# Editing an antibody Fv against a splicing factor PWI

The target, splicing factor PWI from Botryosphaeriaceae: MKLLKSTKFPPEFEEKVDTTKVQMDIMKKWIATKIQQILENDDDMVVDFVYNLLDGERYPDPKKLQIALGGFLHEDAPRFVKEFWSLCLSAQSNKDTLGVPRELLEMKKDEMKQDKVRRIHPV

The starting Fv: VH: EVQLVESGGDLVKPGGSLKLSCAASGFTFSNFRMSWVRQTPDKRLEWVATIRGRRGSTYYPDSVKGRFTISRDNAKNTLYLQMSSLKSEDSAMYYCARASDHSPVVEEYWGQGTLVTVSA VL: DIVMTQSPSSLTVTAGEKVTMSCTSSQSDELAQYLKAYLTWYQQKPGQPPKVLIYWGSKRASGVPDRFTGSGSGTDFTLTISSVQAEDLAVYYCQNQFGDSNTFGGGTKLELK

Folding the sequences together gives this model.
Amino acid sequence: MKLLKSTKFPPEFEEKVDTTKVQMDIMKKWIATKIQQILENDDDMVVDFVYNLLDGERYPDPKKLQIALGGFLHEDAPRFVKEFWSLCLSAQSNKDTLGVPRELLEMKKDEMKQDKVRRIHPV
Amino acid sequence: EVQLVESGGDLVKPGGSLKLSCAASGFTFSNFRMSWVRQTPDKRLEWVATIRGRRGSTYYPDSVKGRFTISRDNAKNTLYLQMSSLKSEDSAMYYCARASDHSPVVEEYWGQGTLVTVSA
Amino acid sequence: DIVMTQSPSSLTVTAGEKVTMSCTSSQSDELAQYLKAYLTWYQQKPGQPPKVLIYWGSKRASGVPDRFTGSGSGTDFTLTISSVQAEDLAVYYCQNQFGDSNTFGGGTKLELK
């Protein structure tokens, strides 16, 4: 209670995200990459924690998400959640991307190229 | 095998300074978050500092912030704690600890400790 | 500002008995749902540093016998030893790292009679 009330949050946290308008599978991939970069390891237990907080939540609460991650991510938690939220808002408001944040379209293309080169998966 | 060996504990007067060292071996030192945790004479455990592996971000409780500085030398596999403005309540066994492979908020490996006594 | 309160402060039990000890957080109810992921139990035998037993409130660390069980939710957590062995004589600590907190409970000393 006190921690939630005493923390200043960016104004975009007041804007709702409807996760049915966002391709959350793409967002989950971004989450995993970002969390593992912040933690400087490949452990996915914190990633799974974030996934569990989001699963079943049509309208997630970014303030509570930031607070929930504070002990794992410290000063990176506000930056992570702000970036996550901005991407979700971009995705849901831009009909041209069909729920994909425009900022992530190039990352998706690059990732597909890298997977094609590294993994000789079905072609 | 993971090993952590603390050194540099001593008897110091209030207001004094002391630098602790922790020699690490058996793992890739630069990949791991490292912490100092102290145990006071009444057996209470208190976290005193944490430092991240490669980026070197540091975290402290208010009780030592501004007086203690955690640092690391990844080339020498050594963790340090510079203590200044020491008080009698800083008297404790100081443990060096490494984060778990499974969670960044779990102190999985601990040294045997080095004793710091602050007394007039 | 989060206090972790452990009870009882000490226990004397017979080998083979079930032992239960508690760890309670002062964290508010609204945020209590997140505490379990940050809750660690340690065992400290005389003359030794602490050893992790349970992390994430309920997951046993590698090599920890099945007789140790971490449970609980919200602000209330329990460590249970289903059948105490002589080697379990130690002080047990809980630790919370939620938010800006990083605090240990005061410990529960387990003695065998």

Antibody residues are marked HC (heavy chain) or LC (light chain) and numbered sequentially along each chain; unmarked residues are the target's. The light chain covers a largely hydrophobic helical surface around Met45, Phe49, Ile67 and Phe72. CDR-H3 also reaches Phe72, while CDR-H2 meets an acidic edge formed by Glu40, Glu75 and Asp76. All structures and outcomes here are computed, with no binding measurements behind them.

## LC Trp56 to Val

With LC Trp56 changed to Val, the design is predicted to bind about as strongly as the baseline, our starting Fv. The CDR-L2 tryptophan lies against Met45, Phe49 and Phe72, whereas valine only grazes Met45. The contacts don't explain why that loss costs so little. The baseline stands.

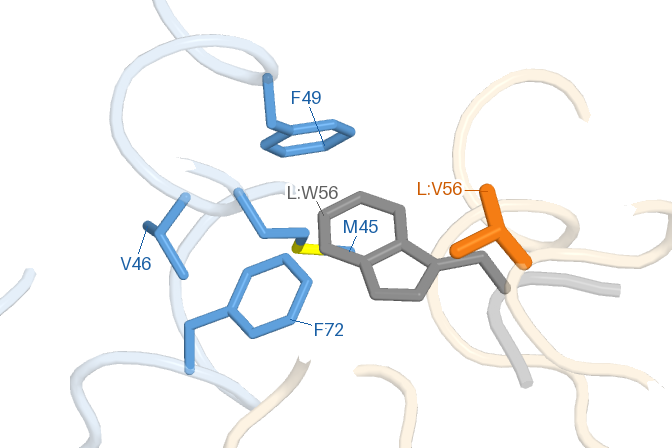
LC Trp56 (gray) to Val (orange), with target Met45, Phe49 and Phe72 in blue. Throughout, dashed lines are the polar contacts of just the one model drawn; the discussion ignores those that don't recur across predictions.

## LC Gly99 to Gln

According to the prediction, LC Gly99 to Gln makes the antibody better at holding the target. Glycine in CDR-L3 merely brushes Gly70 and Gly71. Glutamine reaches Leu3 and Ile67 and hydrogen-bonds to the Ile67 backbone, so it probably fills unused space. LC Asp29 also gains a hydrogen bond to the Met1 backbone. This becomes the baseline.

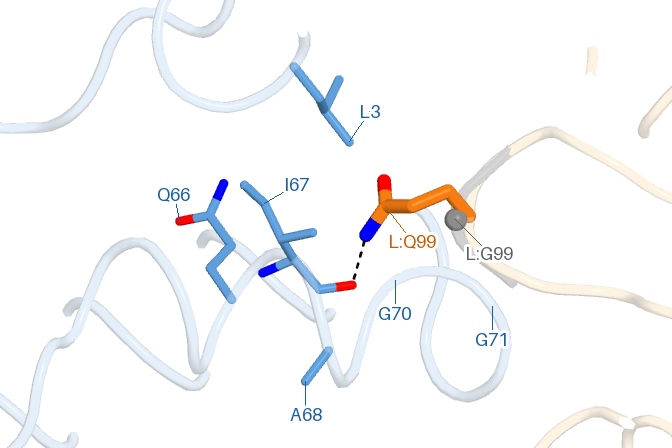
LC Gly99 to Gln, with target Leu3, Ile67, Gly70 and Gly71.

## HC Arg52 to Tyr, HC Arg55 to Asn, LC Leu31 to Ala

The predicted effect of combining HC Arg52 to Tyr, HC Arg55 to Asn and LC Leu31 to Ala is severely detrimental. In the baseline, both CDR-H2 arginines pair with Asp76, and HC Arg52 also engages Glu75 and the Ile38 backbone. LC Leu31 rests against Leu4 and Ile67. The variant cannot be placed reliably. Lost charge pairing and hydrophobic bulk are plausible causes, but no edit can be singled out, and none is kept.

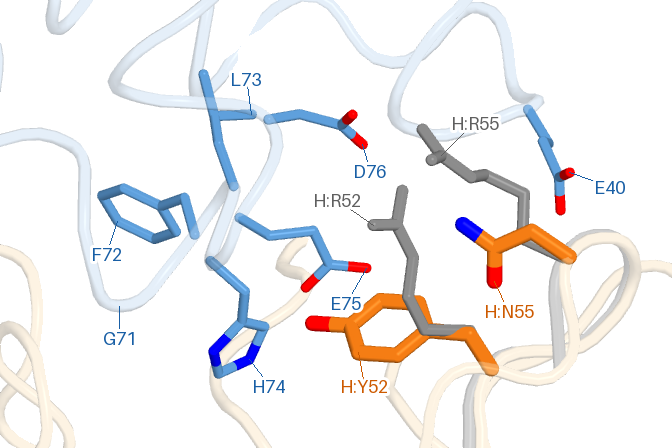
HC Arg52 to Tyr and HC Arg55 to Asn, overlaid on the earlier pose near target Glu40, Glu75 and Asp76.

## HC Arg55 to Tyr, HC Tyr59 to Ala, LC Glu30 to Leu

Here's my read of the prediction for HC Arg55 to Tyr, HC Tyr59 to Ala and LC Glu30 to Leu: probably a large loss in affinity. The edits remove the charges that pair HC Arg55 with Asp76 and LC Glu30 with Lys64. Gone too is the HC Tyr59 side chain, which lies along His74 and hydrogen-bonds to Glu75. The new arrangement is uncertain, and any of these losses could matter. The baseline stays.

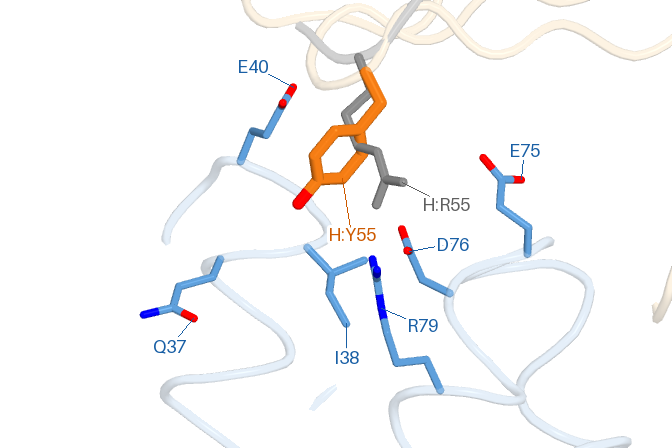
HC Arg55 to Tyr, overlaid on the earlier pose near target Glu40, Asp76 and Arg79.

## HC Ser57 to Asn

When HC Ser57 to Asn is introduced, the modelled complex is about as tight as before. Either side chain hydrogen-bonds to Glu75 from CDR-H2, so the amide seems to add nothing. Serine stays.

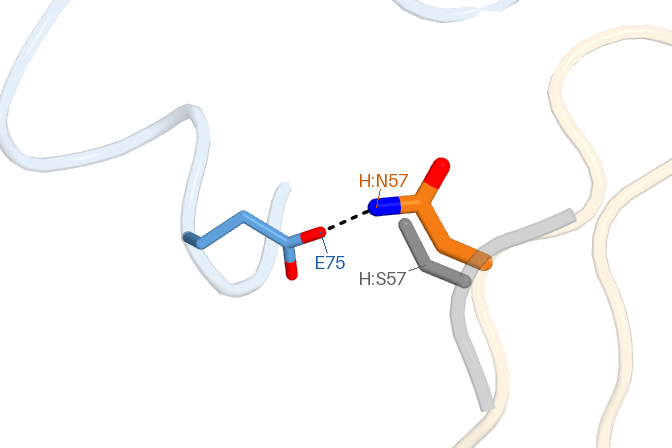
HC Ser57 to Asn, with target Glu75.

## LC Tyr38 to Arg

With LC Tyr38 changed to Arg, the design is predicted to bind far more weakly than the baseline. This CDR-L1 tyrosine lies over Gly71 and Phe72 and hydrogen-bonds to the backbone of Ala68, Gly71 and Phe72. Arginine yields no trustworthy pose; presumably a flexible, charged chain cannot reproduce that fit at the helix end. The edit is dropped.

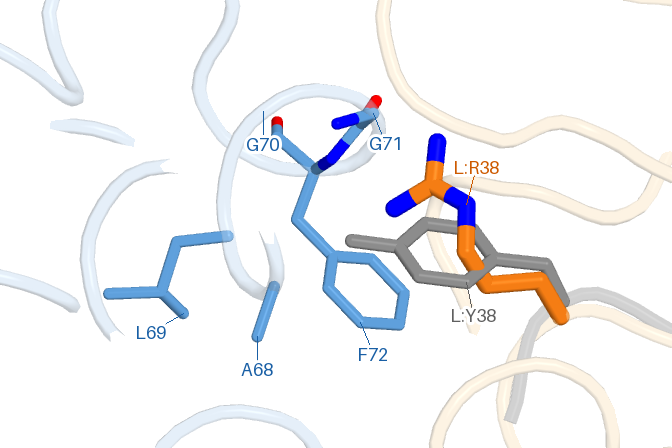
LC Tyr38 to Arg, overlaid on the earlier pose near target Ala68, Gly71 and Phe72.

## LC Glu30 to Trp

According to the prediction, LC Glu30 to Trp makes the antibody much worse at holding the target. The CDR-L1 glutamate contacts Met1 and forms a salt bridge with Lys64, while tryptophan settles against Leu53. LC Tyr38 loses its hydrogen bonds to Gly71 and Phe72, and LC Trp56 leaves Phe49. The bulky, neutral ring apparently unseats the light chain, despite a new bond from the HC Arg55 backbone to Glu40. Glutamate stays.

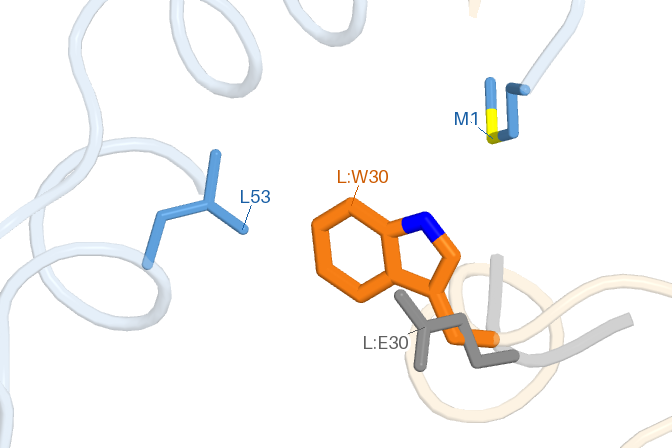
LC Glu30 to Trp near target Met1 and Leu53, with the old binder overlaid on the new pose.

## LC Tyr38 to Pro

The computed effect of LC Tyr38 to Pro on binding is strongly detrimental. No dependable pose emerges, but proline lacks both the aromatic ring and the hydroxyl that suit the Ala68 to Phe72 stretch, and it may distort the loop. The baseline is unchanged.

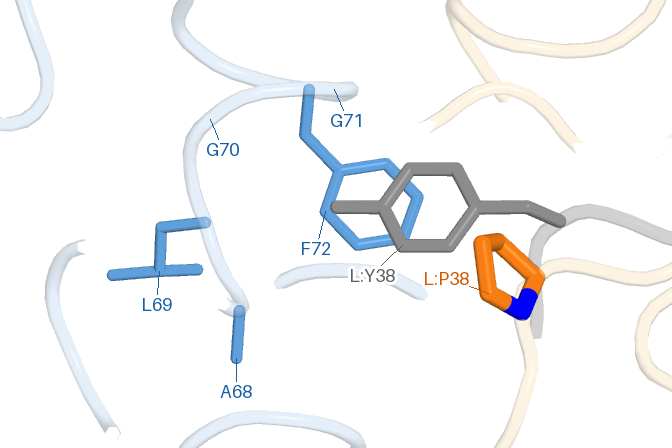
LC Tyr38 to Pro, with target Ala68, Gly71 and Phe72.

## HC Asp101 to Arg, HC His102 to Arg, LC Asp100 to Glu

My read on HC Asp101 to Arg, HC His102 to Arg and LC Asp100 to Glu: probably a gain in affinity, going by the prediction. The old CDR-H3 pair only skims Asp43, with the histidine also near Met45. HC Arg102 now lies against both and hydrogen-bonds to Asp43 through its own backbone, while HC Arg101 sits loosely by Asn41, Asp42 and Asp43. LC Glu100 brushes Gly70, Gly71 and His74, where aspartate had no steady partner. Positive charge plausibly suits the acidic Asp42 and Asp43 loop, though the credit cannot be divided. All three edits enter the baseline.

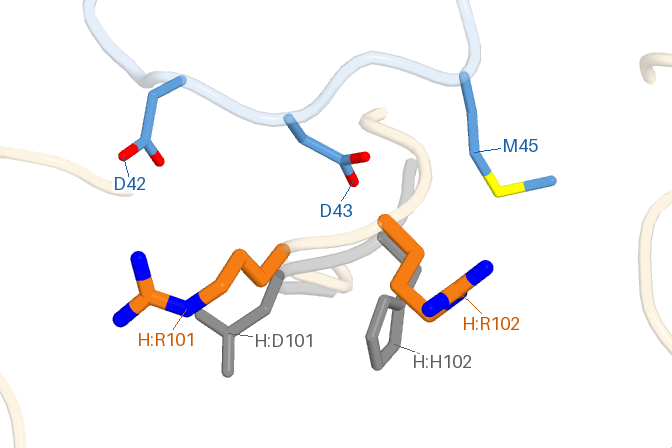
HC Asp101 to Arg and HC His102 to Arg, with target Asp42, Asp43 and Met45.

## HC Gly53 to Gln

When HC Gly53 to Gln is introduced, the predicted complex is tighter. Glycine in CDR-H2 hardly reaches Glu40. Glutamine lies against it and hydrogen-bonds to the backbone of Leu39 and Glu40, and HC Arg55 gains contact with Glu40. That seems to outweigh HC Arg52 losing its Glu75 salt bridge and HC Arg54 its packing against Glu40. The edit is carried forward.

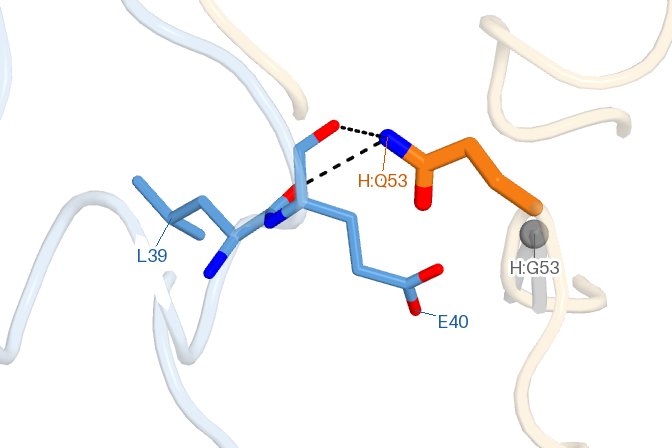
HC Gly53 to Gln, with target Leu39 and Glu40.

## LC Tyr38 to His

With LC Tyr38 changed to His, the design is expected to bind far more weakly than the baseline. Histidine still covers Gly71 and Phe72 but makes none of tyrosine's hydrogen bonds to the target backbone. A ring alone appears insufficient, which points to the hydroxyl and its reach. Tyrosine stays.

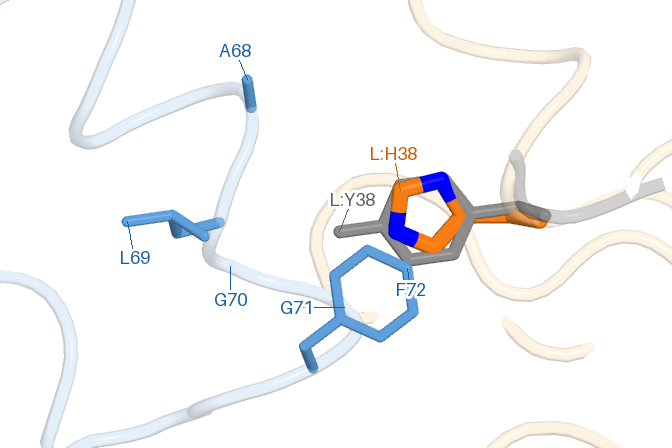
LC Tyr38 to His, with target Ala68, Gly71 and Phe72.

## HC Pro104 to Gln

According to the prediction, HC Pro104 to Gln leaves the antibody neither clearly better nor worse at holding the target. This CDR-H3 position trades contact with Phe72 for Leu39. LC Gln99 recovers its hydrogen bond to Ile67, absent in the current baseline, while HC Gln53 loses its bond to Glu40. The changes may cancel, and proline is retained.

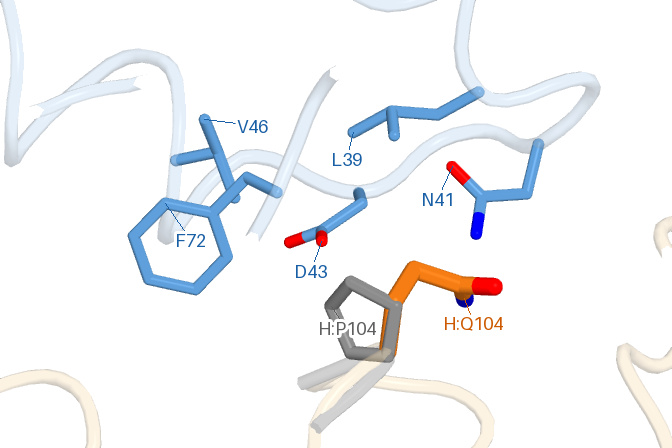
HC Pro104 to Gln, with target Leu39 and Phe72.

## LC Tyr55 to Lys

The predicted effect of LC Tyr55 to Lys on binding is severely detrimental. This framework tyrosine leans on Met45, whereas lysine finds no lasting partner. The heavy chain gains salt bridges to Glu40 and Asp44, but loses hydrogen bonds to the Leu73 and Glu40 backbone and the HC Pro104 contact with Phe72. A charged group is probably poor cover for methionine, and the edit is dropped.

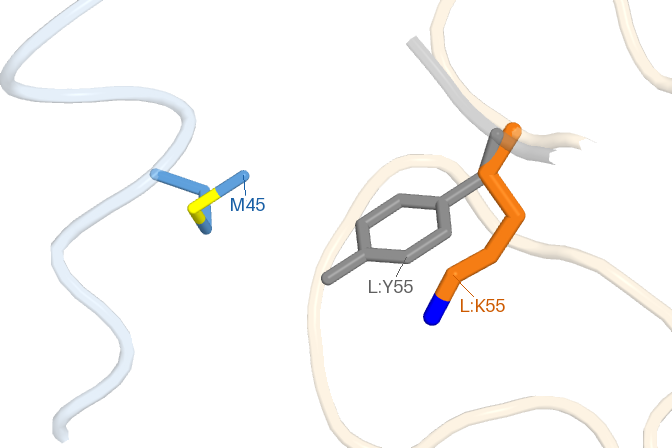
LC Tyr55 to Lys, with target Met45.

## LC Glu30 to Asp, LC Gln33 to Glu, LC Ala37 to Pro

My read on LC Glu30 to Asp, LC Gln33 to Glu and LC Ala37 to Pro: probably no real difference in predicted affinity. These CDR-L1 edits preserve the local contacts. Aspartate keeps Met1 and the Lys64 salt bridge, proline meets Phe49 and Phe72 as alanine does, and LC position 33 stays unengaged. None is adopted.

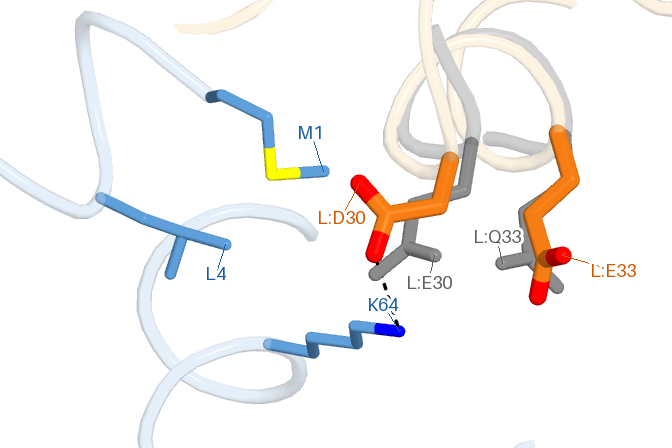
LC Glu30 to Asp and LC Gln33 to Glu, with target Met1, Leu4 and Lys64.

## The resulting design and what the target wants

The best design carries HC Gly53 to Gln, HC Asp101 to Arg, HC His102 to Arg, LC Gly99 to Gln and LC Asp100 to Glu. It is predicted to bind far better than the start, with a confidently modelled interface.

Its sequence: VH: EVQLVESGGDLVKPGGSLKLSCAASGFTFSNFRMSWVRQTPDKRLEWVATIRQRRGSTYYPDSVKGRFTISRDNAKNTLYLQMSSLKSEDSAMYYCARASRRSPVVEEYWGQGTLVTVSA VL: DIVMTQSPSSLTVTAGEKVTMSCTSSQSDELAQYLKAYLTWYQQKPGQPPKVLIYWGSKRASGVPDRFTGSGSGTDFTLTISSVQAEDLAVYYCQNQFQESNTFGGGTKLELK

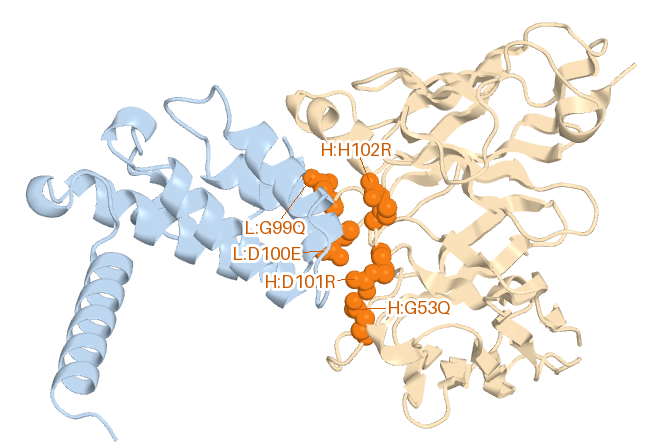
The final complex, target pale blue and binder pale orange, with changed side chains as orange spheres.

On the helical surface, the predictions favor tyrosine at LC 38 for the backbone around Gly71, tyrosine at LC 55 against Met45, and an acid of either length at LC 30 facing Lys64. They prefer glutamine to glycine at HC 53 and LC 99, where it adds packing and can reach target backbone.

Along the acidic edge they favor arginines at HC 52 and 55 near Asp76, HC 101 paired with Asp42 and HC 102 over Met45, plus HC Tyr59 beside Glu75, although this evidence comes from grouped edits. LC 56, HC 57 and HC 104 tolerate the replacements tried. The predictions argue against replacing LC Tyr38, putting lysine at LC 55, trading the LC 30 acid for a large hydrophobe, or stripping positive charge from CDR-H2.